# Side-chain replacements in a nanobody designed against an Actinomycetes lyase

The target was a DNA-(apurinic or apyrimidinic site) lyase from Actinomycetes, possibly a single domain of it.

Target sequence: MLTAPEVDRILDRLGPDPLRPRTDGMLAHRRISGSRTAIGALLMDQSVLAGVGNVYRAELLFRHRVSPFRPGRAVDAELWARMWADLVVLMRAGVRMGRIVTTRPEDRTRRRGAVVREDAHYVYRRTGLPCRICGTGVRTEPMVGRNLHWCPACQAA

Starting nanobody, numbered sequentially along the chain: QVQLQESGGGLVQAGSSLRLACAATGSISSFRVMGWYRQAPGKQRGMVAIIFKDGSIRYADSVKGRFTISRDNAKNTVYLQMNSLKPEDTATYYCHANDASRRGGYGAGSQYWGQGTQVTVSS

In silico complex, binder last:
Amino acid sequence: MLTAPEVDRILDRLGPDPLRPRTDGMLAHRRISGSRTAIGALLMDQSVLAGVGNVYRAELLFRHRVSPFRPGRAVDAELWARMWADLVVLMRAGVRMGRIVTTRPEDRTRRRGAVVREDAHYVYRRTGLPCRICGTGVRTEPMVGRNLHWCPACQAA
Amino acid sequence: QVQLQESGGGLVQAGSSLRLACAATGSISSFRVMGWYRQAPGKQRGMVAIIFKDGSIRYADSVKGRFTISRDNAKNTVYLQMNSLKPEDTATYYCHANDASRRGGYGAGSQYWGQGTQVTVSS
Repeated sequence: MLTAPEVDRILDRLGPDPLRPRTDGMLAHRRISGSRTAIGALLMDQSVLAGVGNVYRAELLFRHRVSPFRPGRAVDAELWARMWADLVVLMRAGVRMGRIVTTRPEDRTRRRGAVVREDAHYVYRRTGLPCRICGTGVRTEPMVGRNLHWCPACQAA
Repeated sequence: QVQLQESGGGLVQAGSSLRLACAATGSISSFRVMGWYRQAPGKQRGMVAIIFKDGSIRYADSVKGRFTISRDNAKNTVYLQMNSLKPEDTATYYCHANDASRRGGYGAGSQYWGQGTQVTVSS
């Protein structure tokens, strides 16, 4: 059990949380834009961005065609604003549904009904399977202690 | 139903150029992405060049500066201009397309592949 001072110290270290109302995602961009660290690693750093785990890391980068190995300083403000806005919508929907679904309806095997588990994600845990967009085999590599999944063709840069 | 037909392959010497064409049935303006993949014997099929609906392009590192992808919406055709060919470029080259409509299961039902055209580059 954490004491109140311990809770305060943890909260002071956290980056903006996409689920909190009125949160300015550009606070996260200030740390991202100054960093040589790969964006795939920065998205897992809770002092940069709070509440984002491995599924959202992989899926957000895919949806915006961003290489997970791109240094944070190469993620400009306009791109980050689009990524942040998308992340807020995805995470709010995930809370409402009780699970993470990141695919657009046109990229699923079914147009109607509940999203089947095999349709839920573009790249996460789809190693070796064809990318839903271009057919390239999905790759996997460890990054900051968790497996990163991405499409090397859609996310070449 | 989209059908893709590749043409322009052949046997050439290193340093030569070839131009591949991929003609599609239907309007390619609705496709999310079109592109070229290649597969050499004993290897997995890999991306060579793709062009997205918004005009953005991706190349494999091994072909950057030598290959150019382009499209002609009026002819429903995507091209791959291959310059300074090397023996390592020897492969079957496949056209790929992903249209806006989707159905089916594995790999999303909106993806289509051609039958392939052989490119052989001798030293």

All structures, and the effect of every sequence change, were predicted by computation rather than measured.

## R58L

The first variant placed leucine at binder position 58 in CDR2, where arginine had lain close to the like-charged target Arg65. The modelled interface deteriorated sharply, and no reliable pose emerged. Relieving the apparent repulsion was insufficient, perhaps because the long, polar arginine offered interactions that leucine could not.

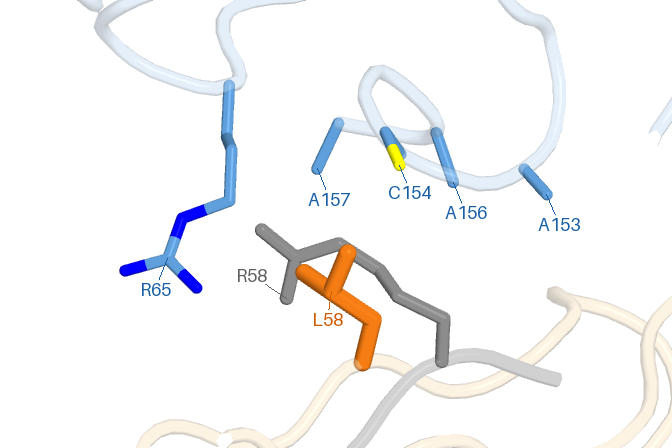
R58L near target Arg65, Cys154 and Ala156, with the old side chain gray, the new one orange and target residues blue. These views use one predicted model apiece and draw its polar contacts as dashes; the text goes by what most predictions agree on, which may be fewer bonds.

## Q111F

Binder Gln111 in CDR3, which hydrogen-bonded to the backbone of target Cys131, Arg132 and Gly135, was exchanged for phenylalanine. This variant outperformed the starting design in silico and became the baseline.

The ring rested against target Ile133, Cys134 and Gly135, and the pose shifted. Binder Val33 now also reached target Cys134, binder Phe52 reached Ile133, and binder Arg58 hydrogen-bonded to the Cys154 backbone. Nonpolar packing and this reseating probably outweighed the lost hydrogen bonds.

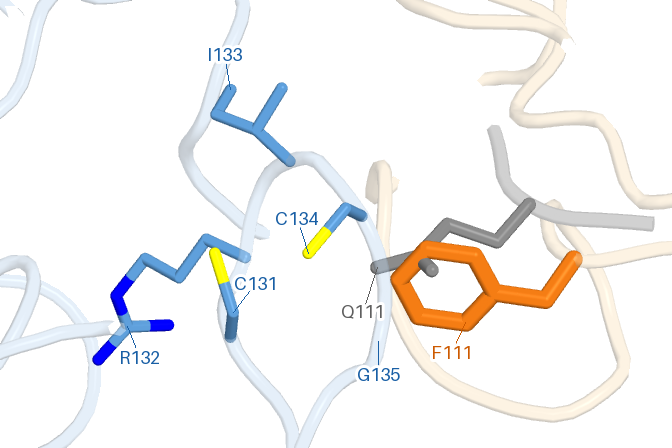
Q111F beside the target segment from Cys131 to Gly135.

## I57L

Binder Ile57 in CDR2 had no consistent contact with the target and was changed to its isomer, leucine. Predicted binding was essentially unchanged, and the baseline kept isoleucine. Leucine likewise formed no lasting contact, which probably explained the indifference.

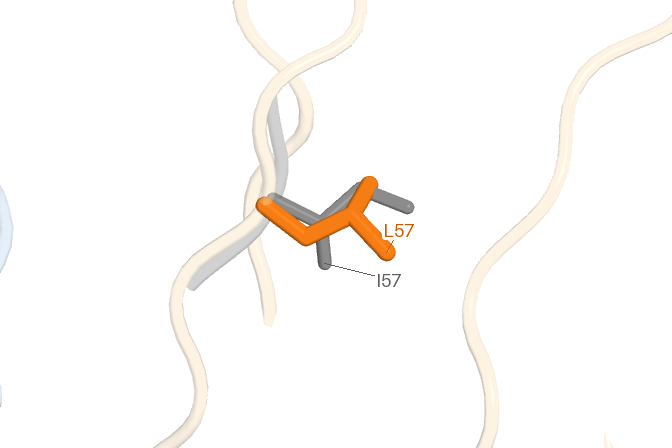
I57L, with no target residue near enough to be drawn.

## F52Y

Tyrosine added a hydroxyl to binder Phe52, a CDR2 residue packed against target Arg65, Ile133 and Cys154. The variant was predicted to bind far more weakly and was set aside. It could not be placed with confidence, possibly because the site poorly accommodated a polar group at the ring's tip.

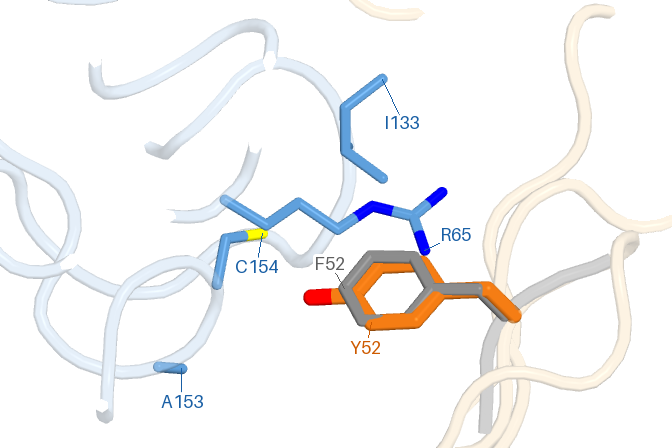
F52Y among target Arg65, Ile133, Ala153 and Cys154.

## D54E

In CDR2, binder Asp54 formed a salt bridge with target Arg65; glutamate kept the charge on a longer side chain. The replacement was predicted to impair binding severely, so aspartate stayed. No dependable pose was found, suggesting that the carboxylate's position mattered as well as its charge.

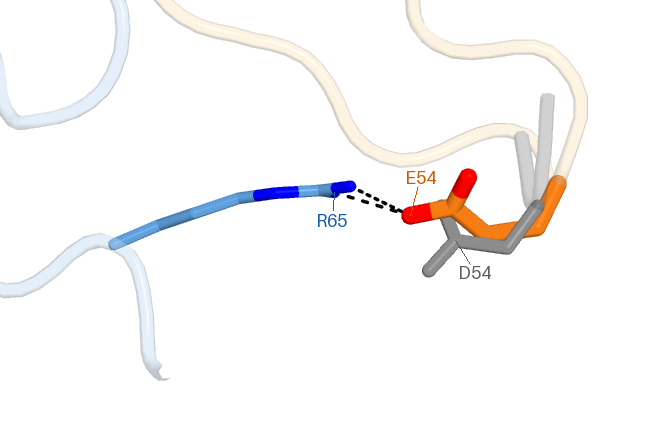
D54E next to target Arg65.

## G105W

Tryptophan replaced binder Gly105, a CDR3 residue that only grazed target Arg132. The modelled interface improved, making Q111F/G105W the baseline. The indole packed against Arg132, probably exploiting the broad surface that arginine offers to an aromatic ring and that glycine had left unused.

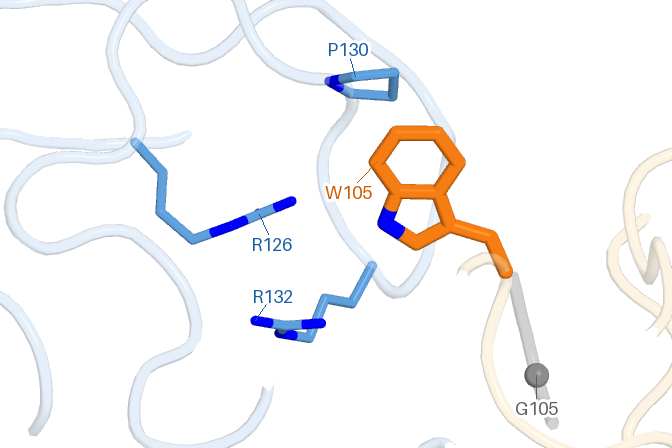
G105W near target Arg126, Pro130 and Arg132, with the old binder laid onto the new pose.

## F111N

Binder Phe111, lying against target Ile133, Cys134 and Gly135, was next changed to asparagine. This variant underperformed the baseline by a wide margin in silico and was dropped. It yielded no trustworthy pose. The short amide presumably supplied neither the ring's packing nor the reach of the original glutamine.

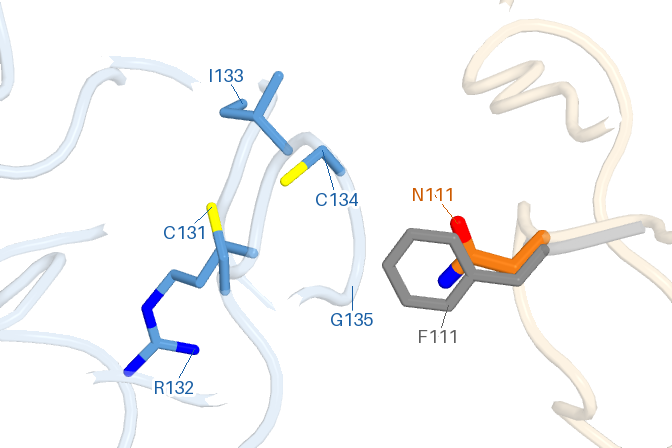
F111N beside target Cys131 to Gly135, with the variant laid onto the earlier design's pose.

## F52T

Small, branched threonine took the place of the binder Phe52 ring that touched target Arg65, Ile133 and Cys154. Predicted binding was much weaker, and phenylalanine was retained. The binder's placement became uncertain, plausibly because threonine was too short and polar to span these residues.

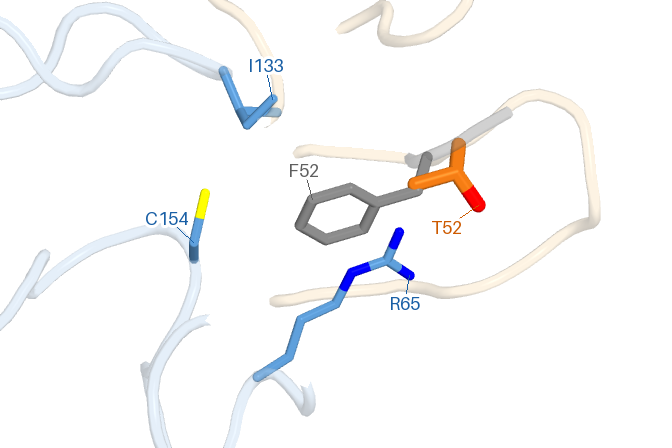
F52T near target Arg65, Ile133 and Cys154, with the variant laid onto the earlier design's pose.

## V33D

Aspartate was introduced at binder Val33, a CDR1 residue packed against target Ile133 and Cys134. The modelled interface deteriorated greatly, leaving the baseline as it was. The binder adopted a different pose, in which Asp33 had no persistent target contact. The cost of burying a charge against a nonpolar patch was a likely cause.

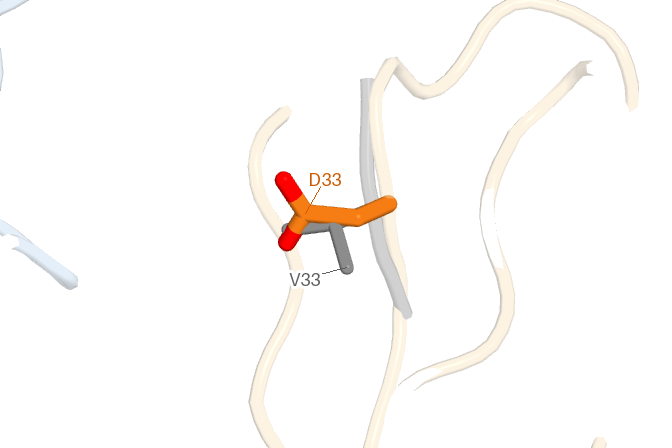
V33D, with the old binder laid onto the new pose and no target residue close enough to be drawn.

## G107F

Binder Gly107 in CDR3, which made no regular contact with the target, became phenylalanine. The replacement was predicted to impair binding and was not kept.

The backbone of Phe107 hydrogen-bonded to that of target Thr109, while binder Lys64 lost its hydrogen bond to the target Ala157 backbone. The ring gained no steady packing, and the loop may have needed glycine's flexibility, although the contacts did not settle the cause.

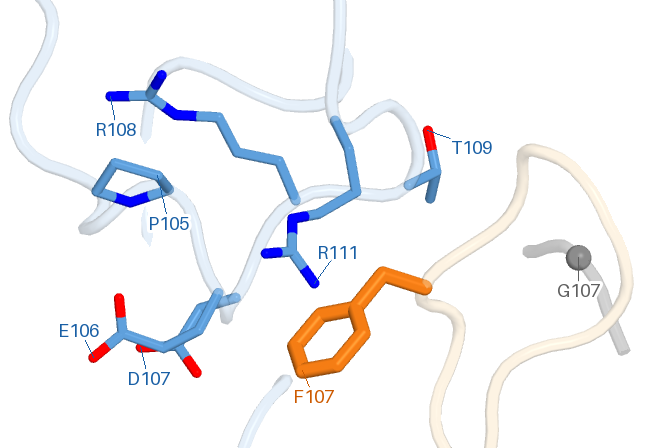
G107F near target Pro105 to Thr109 and Arg111, with the old binder laid onto the new pose.

## I50W

Binder Ile50 in CDR2, which rested on target Ala153, was enlarged to tryptophan. In silico, the variant underperformed heavily, and isoleucine remained. No convincing pose was obtained; the indole was probably too bulky for a space that isoleucine already filled.

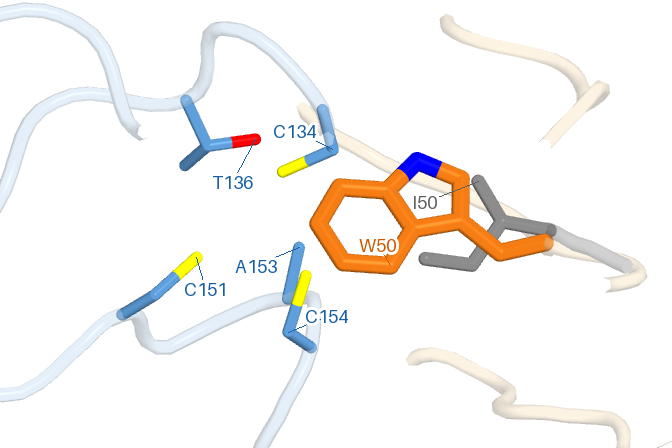
I50W near target Cys134, Thr136, Cys151, Ala153 and Cys154, with the variant laid onto the earlier design's pose.

## F52Q

Glutamine offered a flexible, polar alternative to binder Phe52 and its packing against target Arg65, Ile133 and Cys154. It was predicted to weaken binding greatly and was discarded. The complex had no well-defined pose, suggesting that a side chain longer than threonine still could not substitute for the nonpolar ring.

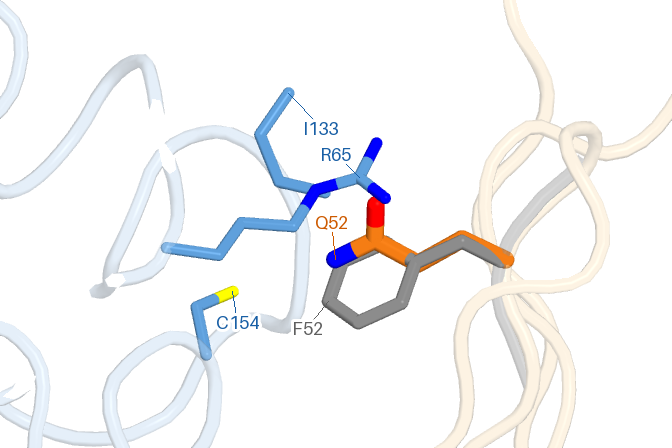
F52Q near target Arg65, Ile133 and Cys154, with the variant laid onto the earlier design's pose.

## R32Y

Binder Arg32 in CDR1 formed a salt bridge with target Asp107, hydrogen-bonded to the Glu106 backbone and packed against Ile133. With tyrosine in its place, the modelled interface deteriorated markedly, so the baseline stood.

Tyrosine kept the same partners, but the salt bridge became an ordinary hydrogen bond. Elsewhere, binder Arg58 lost its hydrogen bond to the target Ala156 backbone, and binder Phe111 lost contact with Ile133. The positive charge therefore appeared important beside this acidic stretch.

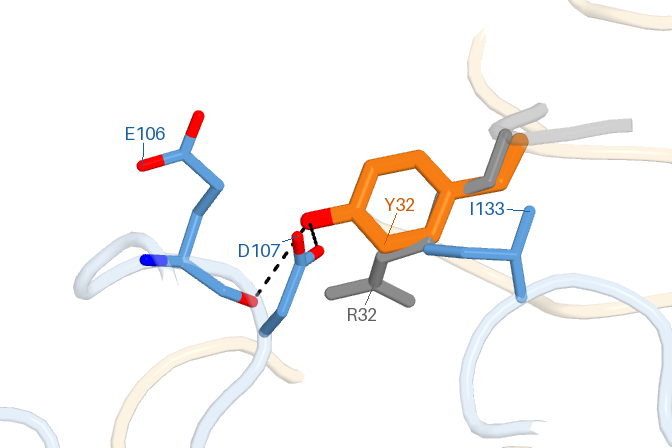
R32Y beside target Glu106, Asp107 and Ile133.

## F52Y with Trp105 present

Tyrosine was tried again at binder Phe52, now in the Q111F/G105W baseline, where the ring still met target Arg65, Ile133 and Cys154. The variant was predicted to bind far more weakly and was not carried forward.

This time a pose was obtained, and tyrosine preserved the ring's contacts. Binder Arg58 gained packing against target Arg65 but lost both its packing and its backbone hydrogen bond with Ala156, and binder Lys64 lost its bond to the target Ala157 backbone. The hydroxyl may have disturbed how the neighbouring residues sat on the target.

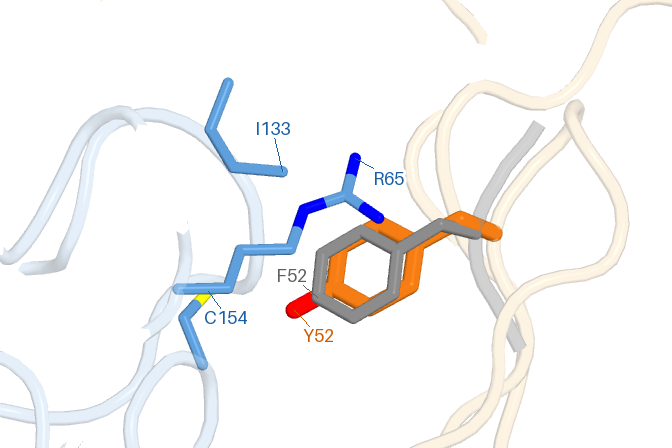
F52Y against target Arg65, Ile133 and Cys154.

## N98F

Phenylalanine replaced binder Asn98 in CDR3, whose amide hydrogen-bonded to the backbone of target Arg132 and Ile133. A large loss of predicted binding followed, and asparagine was kept. No credible pose remained. The ring could not reproduce those bonds and may also have crowded the target backbone.

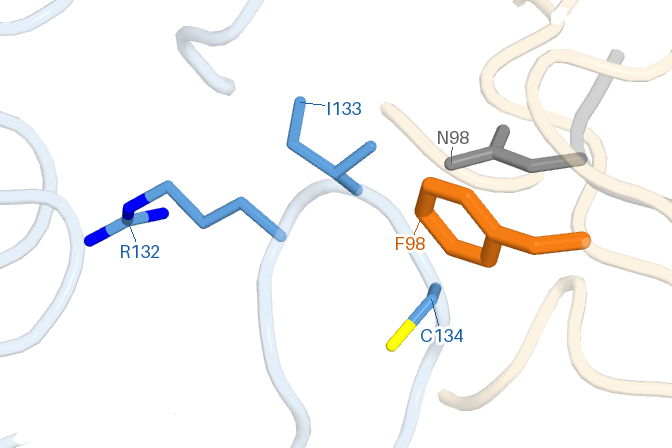
N98F next to target Arg132, Ile133 and Cys134.

## S56D

Binder Ser56 in CDR2, hydrogen-bonded to target Arg65, was changed to aspartate. The variant was predicted to bind more tightly and became the baseline.

Asp56 packed against Arg65 and formed a salt bridge with it, although binder Tyr106 no longer touched target Thr109. Further negative charge beside Asp54 probably complemented the arginine better than a neutral hydroxyl had.

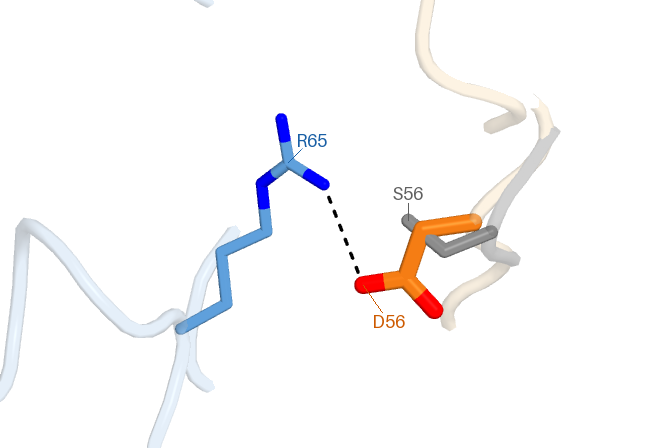
S56D beside target Arg65.

## The resulting design

The best design was S56D/G105W/Q111F, which far outperformed the starting nanobody in silico and had a confidently predicted interface.

Final sequence: QVQLQESGGGLVQAGSSLRLACAATGSISSFRVMGWYRQAPGKQRGMVAIIFKDGDIRYADSVKGRFTISRDNAKNTVYLQMNSLKPEDTATYYCHANDASRRGWYGAGSFYWGQGTQVTVSS

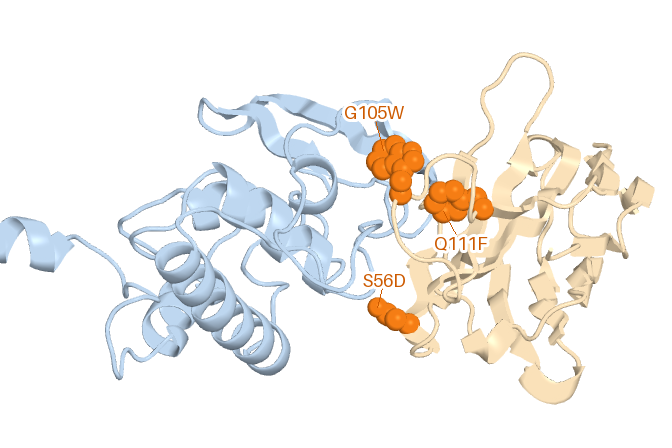
The whole final complex, with the target pale blue, the binder pale orange and the side chains at S56D, G105W and Q111F as orange spheres.

## What the predictions favored

At the target's Arg132 to Gly135 segment, the predictions favored nonpolar packing combined with hydrogen bonds to the backbone. Binder Val33 and Phe111 covered Ile133 and Cys134, Trp105 lay against Arg132 and Glu118, and Asn98 supplied a small amide for the backbone. Binder Tyr37 and His96 also bonded to the Cys134 backbone, but were never varied.

Around target Arg65, the preference was for short acidic side chains at binder positions 54 and 56, with phenylalanine at 52. Binder Arg58, which finally bonded to the target Arg65 and Cys154 backbone, was preferred to leucine despite nearby positive charge. Target Asp107 favored a positive partner at binder position 32, and target Ala153 suited a moderately sized hydrophobic residue at 50.

The predictions argued against polar or smaller residues at binder position 52, aspartate at 33, glutamate at 54, asparagine at 111 and aromatic rings at 32, 50, 98 or 107. Even conservative replacements were costly in the models at closely fitted positions, whereas one at position 57, which lacked steady target contact, made little difference.